Student: The target is a Velvet domain-containing protein from Aspergillaceae.

Target sequence: MVQGAKTDSGSSSREYGMAFEIPPPSAVRPGTPFTLPVIVAVRPVGNVRGSPTQQLVVNVSLRNEAGTDPVPGLSGTLTSSVRSRNGNTSNGYGRFSPLTIAQPGSYRLRVMLGAASASGVTTREYVDSGVIYVHGGAAPSQRPAPSQISKLQSLIPENIDISAADIAAWQRA

Starting binder: MRRLRELDFWEYVQLFFRFYDENADDELVSFNLDGGVVYFYEDDDGKLKWSDEPLDGVDDYYVYRARR

A model of the two together, with the target as the first chain:
Amino acid sequence: MVQGAKTDSGSSSREYGMAFEIPPPSAVRPGTPFTLPVIVAVRPVGNVRGSPTQQLVVNVSLRNEAGTDPVPGLSGTLTSSVRSRNGNTSNGYGRFSPLTIAQPGSYRLRVMLGAASASGVTTREYVDSGVIYVHGGAAPSQRPAPSQISKLQSLIPENIDISAADIAAWQRA
Amino acid sequence: MRRLRELDFWEYVQLFFRFYDENADDELVSFNLDGGVVYFYEDDDGKLKWSDEPLDGVDDYYVYRARR
């Protein structure tokens, strides 16, 4: 069975590519909010016939380590619109902050892309994160790595509420 | 007597994803409001469900009404 779908068409043309720009931390204590926002890029990758009334939205949920099953315990800002600077239609971003996982365990985040309008919602694509180890022992630092600082700086103009002051604060976390 | 809470567009999208997360088992789906309205309610286990019309025995709903 393919991951996450029992009857998914295996050769369908994808309309969007998705990738984590800022992934979840690889380790965190239960109940401790993630320091950084989780950020996913959404890009058109084929012919996309958009409806003028549709809004791209993203939702984050929690999966078991294998990614095969949903699990409870994720809280925070779980649904976000896909935003882009100045009407840029080539790239968009979803942002999730804060996020907290309640229970110890090993998990993945799933970010699901939907096209929403007043007449309905269609799920389009998803992307899963790497494994998040949630444990009550000594917490690893959630300060951004140098490559993440560079990524965050590049996102300042992208209309997703990231400022230089935010980045400086996260570097001192 | 039914109790209805009206949803705006963003609230409707959030409840769709709650429904999806609790029920859809990872399949890609299309959710259509064919009759222009959707009623969300919680079942006896606290899971979110929906209907295109009110149901016997259910008294509390969140309601989204599509506009064009």
């Amino acid at each position: 069975m393919v991951q996450g779908a029992k009857t998914d068409s295996g050769s369908s043309s994808r309309e969007y590519g998705m990738a984590f720009e800022i992934p979840p931390p690889s380790a965190v204590r239960p109940g401790t909010p993630f320091t950084l926002p989780v950020i996913v890029a959404v890009r058109p990758v084929g012919n996309v016939r958009g409806s003028p009334t549709q809004q791209l939205v993203v939702n984050v949920s929690l999966r078991n380590e294998a990614g095969t099953d949903p699990v409870p315990g994720l809280s925070g800002t779980l649904t976000s619109s896909v935003r882009s600077r100045n009407g840029n239609t080539s790239n968009g971003y979803g942002r999730f902050s804060p996020l907290t996982i309640a229970q110890p365990g090993s998990y993945r985040l799933r970010v699901m892309l939907g096209a929403a309008s007043a007449s309905g919602v269609t799920t389009r694509e998803y992307v899963d994160s790497g494994v998040i180890y949630v444990h009550g022992g000594a917490a690893p630092s959630q300060r951004p790595a140098p490559s993440q600082i560079s990524k965050l700086q590049s996102l300042i103009p992208e209309n997703i509420d990231i400022s230089a002051a935010d980045i400086a604060a996260w570097q001192r976390a | 007597m039914r109790r209805l809470r009206e949803l705006d567009f963003w609230e409707y999208v959030q409840l769709f994803f709650r429904f999806y997360d609790e029920n859809a088992d990872d399949e890609l789906v299309s959710f259509n409001l064919d009759g222009g309205v959707v009623y969300f309610y919680e079942d006896d286990d606290g899971k979110l469900k929906w209907s295109d019309e009110p149901l016997d025995g259910v008294d509390d709903y969140y309601v989204y009404r599509a506009r064009r």

All structures and binding outcomes here are computational estimates, and none has been measured.

Should I expect p.Phe9Met, p.Phe16Glu and p.Asn32Gly to boost binding?

Tutor: No, expect a steep predicted decline, with no reliable placement of the binder. In its first helix, Phe9 packed against target Ala116 and Ser117, and Phe16 against target Val121 and Thr123. A charge beside that valine is plausibly costly, but the edits cannot be separated.

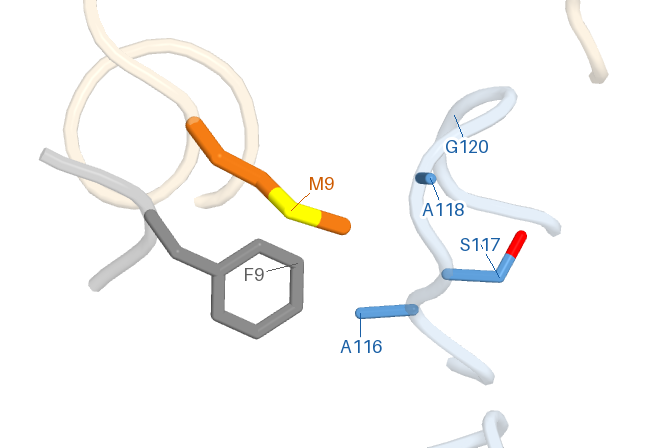
Binder p.Phe9Met near target Ala116 and Ser117, with the old side chain gray, the new one orange and target residues blue. These views use one predicted model apiece and draw its polar contacts as dashes; the text goes by what most predictions agree on, which may be fewer bonds.

Student: Does p.Val29Ile hurt binding?

Tutor: No, it is predicted to help, and this becomes the current lead. Both residues, in the binder's second strand, make the same backbone hydrogen bonds with target Thr123. Isoleucine keeps the branching that suits strands, but the contacts don't explain the gain.

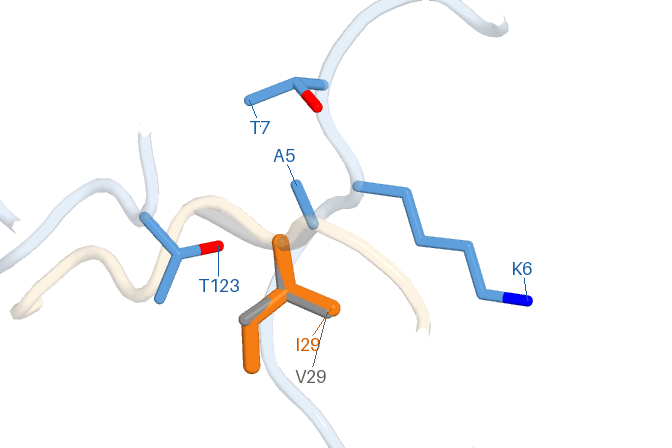
Binder p.Val29Ile near target Ala5 and Thr123.

Student: Do p.Val13Ser, p.Ser30Gln and p.Leu33Thr improve recognition of the target?

Tutor: No, predicted recognition worsens sharply, and the binding position becomes uncertain. Binder Val13 rested on target Val57, Ser30 hydrogen-bonded to target Thr122, and loop residue Leu33 lay against target Ser119, bonding backbone to backbone. Losing two nonpolar side chains may contribute.

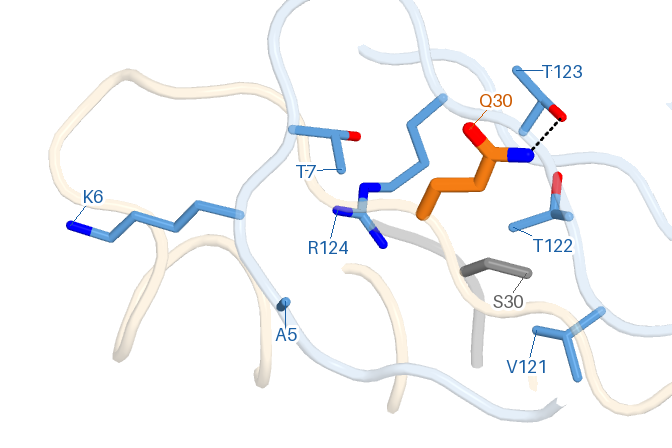
Binder p.Ser30Gln near target Thr122 and Thr123.

Student: In which direction do p.Phe19Trp, p.Ser30Thr and p.Asn32Asp push binding?

Tutor: Upward in the prediction, so all three enter the current lead. The binder's larger Trp19 packs on target Val2, whereas phenylalanine only grazed target Gln3. Binder Thr30 trades the Thr122 contact for a backbone bond with target Gln3, and Asp32 gains one with target Met1. Engaging the target's N-terminus may be the shared benefit.

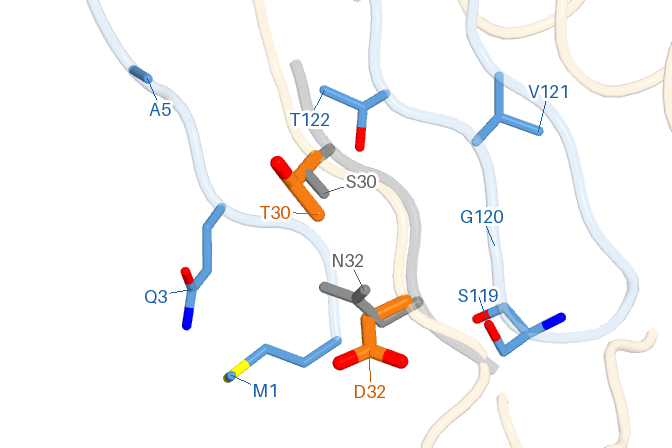
Binder p.Ser30Thr and p.Asn32Asp near target Met1, Gln3 and Thr122.

Student: Should I expect a boost from p.Phe16Val, p.Leu28Met and p.Ile29Leu?

Tutor: No, expect a large drop in modelled binding. Binder Val16 keeps target Val121 but no longer reaches Thr123, Met28 loses leucine's packing on target Thr7 and Met112, and Leu29 keeps its contacts. Despite new contacts elsewhere, binder Tyr12 loses its hydrogen bonds to target Ser117 and Gly120, suggesting a poorer helix fit.

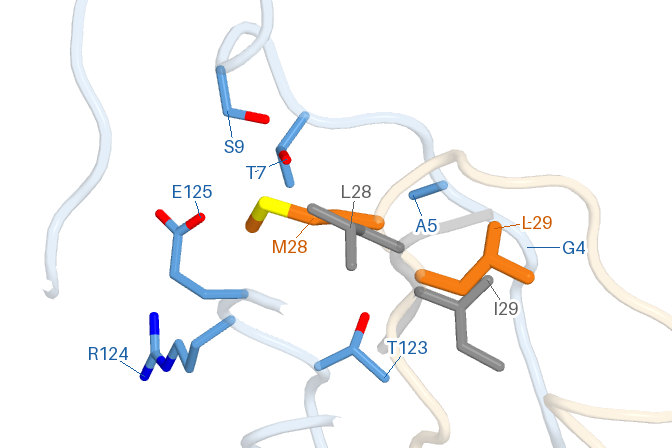
Binder p.Leu28Met and p.Ile29Leu near target Gly4, Thr123 and Arg124.

Student: Does p.Phe31Leu hurt binding?

Tutor: Yes, it is predicted to hurt. This binder strand position keeps its backbone bond with target Val121 but stops packing on target Val2. The ring probably supplies reach that leucine lacks.

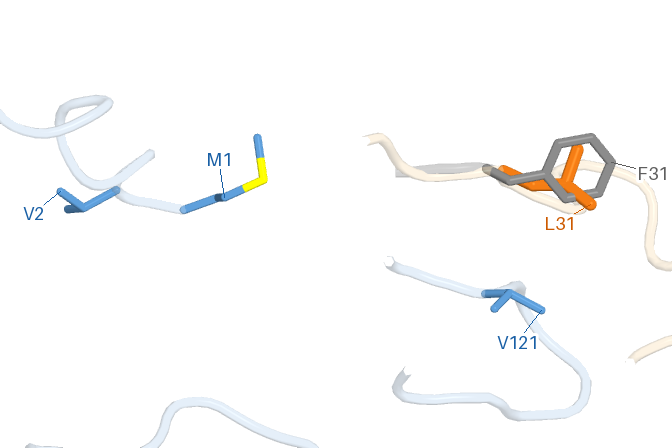
Binder p.Phe31Leu near target Val2 and Val121.

Student: Do p.Phe9Asn, p.Trp10Asp and p.Tyr64Leu confer better recognition?

Tutor: No, computed recognition is far worse, without a trustworthy docked arrangement. Binder Trp10 covered target Val57, Thr79, Ser80 and Ser81, Phe9 covered target Ala116 and Ser117, and Tyr64 only brushed target Ala118. Small polar groups probably cannot replace the two helix rings.

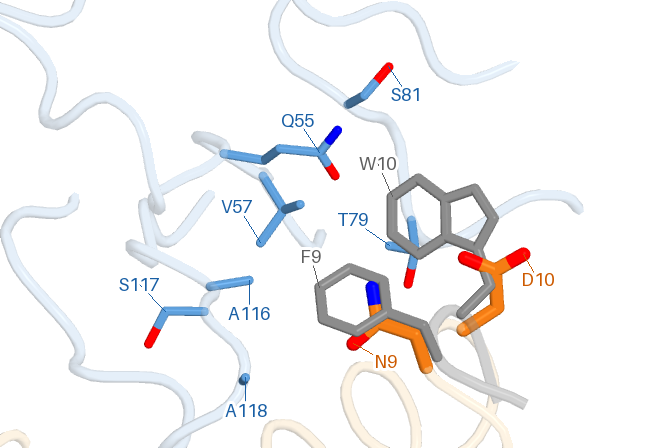
Binder p.Trp10Asp and p.Phe9Asn near target Val57, Thr79 and Ala116.

Student: Which way do p.Phe9Leu, p.Thr30Ser and p.Asp34Glu move binding?

Tutor: Downward, by prediction. Binder Leu9 merely skims target Ser117 and Ala118, losing the ring's packing. Binder Ser30 exchanges target Gln3 for bonds with Ala5 and Thr122, and Glu34 gains a backbone bond with target Met1. The lost packing may outweigh those bonds.

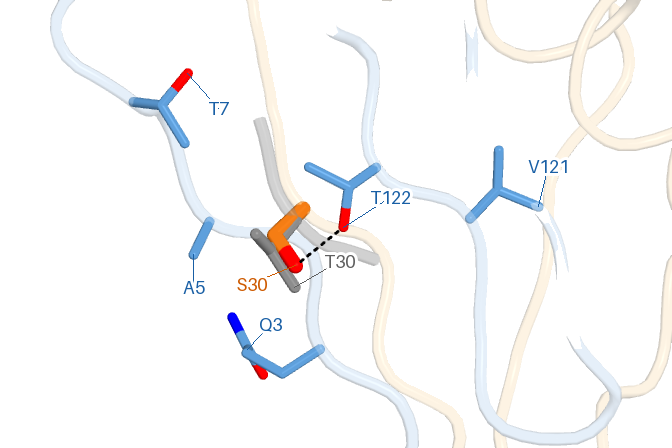
Binder p.Thr30Ser near target Gln3, Ala5 and Thr122.

Student: Should I expect p.Phe17Lys, p.Tyr20His and p.Leu28Ile to strengthen binding?

Tutor: No, expect a severe predicted decline, with no dependable binding mode. Binder Phe17 lay on target Val57 and Asn59, while Tyr20 and Leu28 both covered target Met112 and Thr123. Charge and altered shapes may spoil this largely nonpolar cluster.

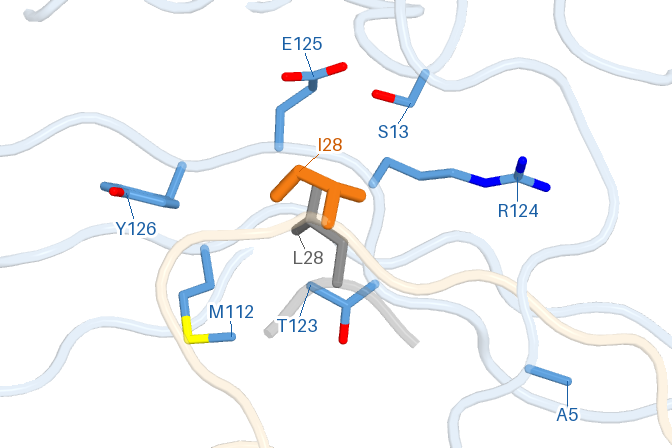
Binder p.Leu28Ile near target Met112, Thr123 and Arg124.

Student: Does p.Asp25Gly hurt binding?

Tutor: No, predicted binding is essentially unchanged. Neither residue in this binder loop makes lasting contact with the target. The current lead keeps Asp25.

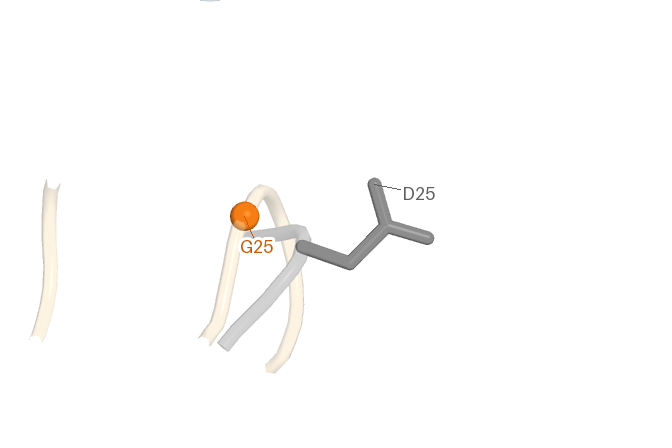
Binder p.Asp25Gly, with no target residue close enough to draw.

Student: Do p.Phe9Leu, p.Trp19Phe and p.Asp32Tyr improve recognition?

Tutor: No, modelled recognition falls a long way. Binder Leu9 again makes only glancing contact, Phe19 loses target Val2, and Tyr32 bonds to the backbone of target Gln3 instead of Met1. The binder shifts, and its Trp10 leaves target Val57 and Ser81. Smaller side chains may anchor the helix less well.

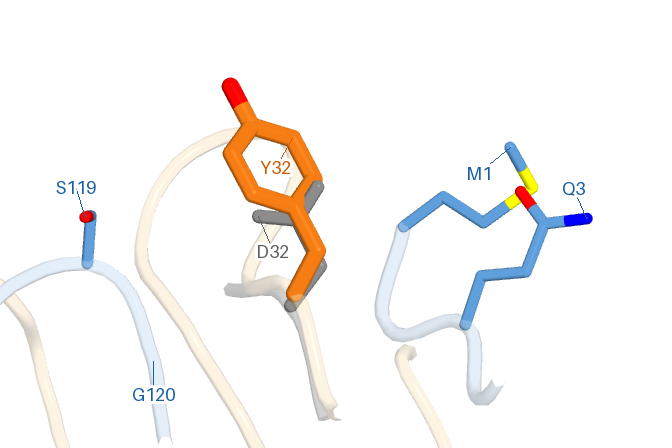
Binder p.Asp32Tyr near target Met1 and Gln3.

Student: In which direction do p.Asp21Asn, p.Glu27Lys and p.Trp50Ala push binding?

Tutor: Upward, as computed, and all three join the current lead. Binder Asn21 keeps the hydrogen bond to target Asn59 without a charge, Lys27 stays peripheral, and Ala50 gives up tryptophan's packing on target Met1 and Val2. Binder Phe17 gains target Thr79, but the contacts don't clearly account for the improvement.

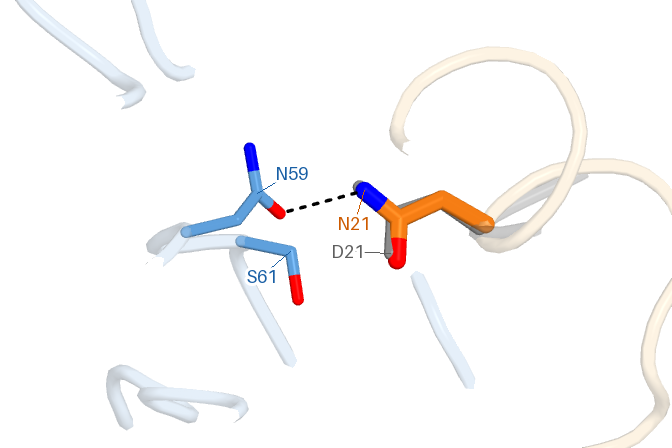
Binder p.Asp21Asn near target Asn59 and Ser61.

Student: Should I expect p.Phe17Val, p.Tyr20Phe and p.Thr30Ile to boost binding?

Tutor: No, expect a major predicted decline, with the binder's placement in doubt. Its Phe17 spanned target Val57, Asn59, Thr79 and Met112, probably too much for valine to cover. The other edits remove hydroxyls from binder Tyr20, beside target Met112, and Thr30, which in the current lead hydrogen-bonds to target Thr122.

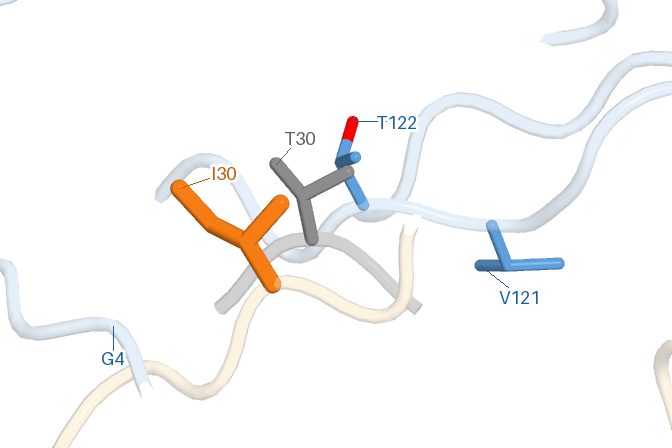
Binder p.Thr30Ile near target Val121 and Thr122.

Student: Does p.Leu28Glu hurt binding?

Tutor: Yes, predicted binding suffers. Binder Glu28 forms a salt bridge with target Arg49, and Asp25 gains one with target Arg63, but leucine's packing on target Met112, Thr123 and Arg124 disappears. The charge pairs apparently cannot make up for it.

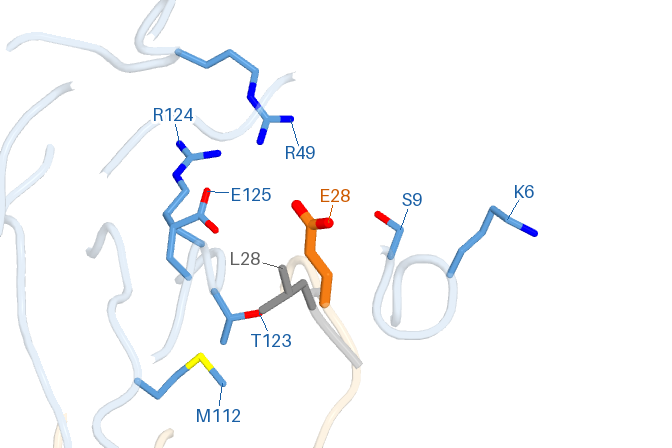
Binder p.Leu28Glu near target Arg49, Met112 and Arg124.

Student: Do p.Phe16Tyr, p.Tyr20Leu and p.Val38Ala confer improved recognition?

Tutor: No, predicted recognition worsens greatly. Binder Tyr16 hydrogen-bonds to target Thr123 instead of packing on it, Leu20 keeps tyrosine's partners, and Ala38 loses a faint contact with target Met1. The binder shifts, breaking Tyr12's bonds to target Ser117 and Gly120 and Leu28's packing on target Met112. Accommodating the new hydroxyl might be responsible.

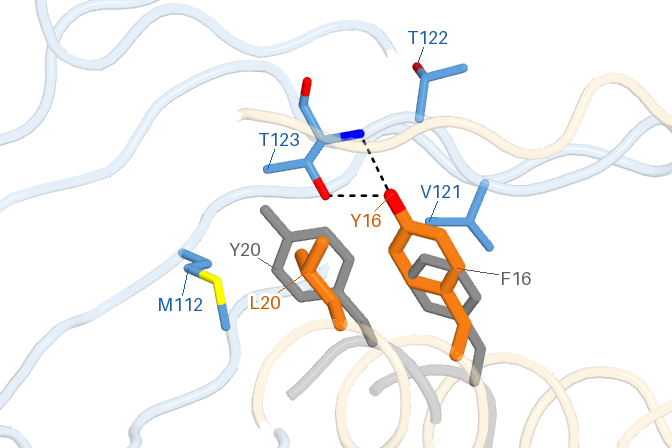
Binder p.Phe16Tyr and p.Tyr20Leu near target Met112, Val121 and Thr123.

Student: Which design comes out best, and what does this target want?

Tutor: The current lead, which is predicted to bind far better than the start. It carries p.Phe19Trp, p.Asp21Asn, p.Glu27Lys, p.Val29Ile, p.Ser30Thr, p.Asn32Asp and p.Trp50Ala.

Final binder: MRRLRELDFWEYVQLFFRWYNENADDKLITFDLDGGVVYFYEDDDGKLKASDEPLDGVDDYYVYRARR

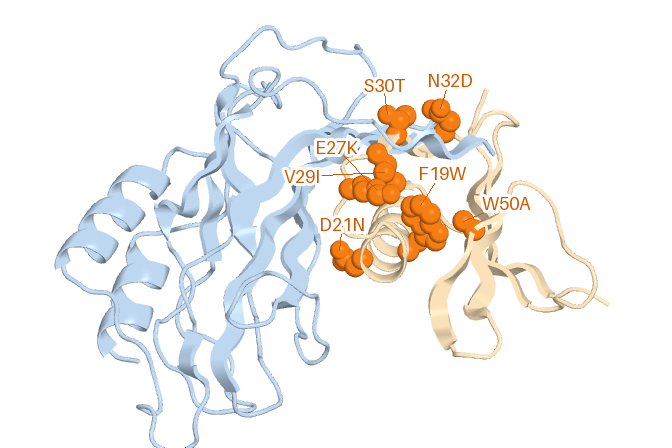
The whole final complex, with the target pale blue, the binder pale orange and side chains that differ from the start as orange spheres.

Tutor: The predictions favor a binder helix with a broad aromatic and nonpolar face: Phe9 on target Ala116 and Ser117; Trp10, Val13 and Phe17 around target Val57; and Phe16 and Tyr20 over target Val121, Thr123 and Met112. Most of these were changed only in groups, so their individual importance is uncertain.

Beside the helix, they favor a binder strand pairing with the backbone of target Val121 and Thr123. Single edits support nonpolar Leu28, branched Ile29 and aromatic Phe31. Polar contacts complete the modelled interface: binder Tyr12 with the backbone of target Ser117 and Gly120, Asn21 with target Asn59, Thr30 with target Thr122, and Asp26 with target Arg63 and Arg110.

The predictions argue against shrinking the interface rings, putting charges on the packing face, or giving up snug nonpolar contact for extra hydrogen bonds or salt bridges.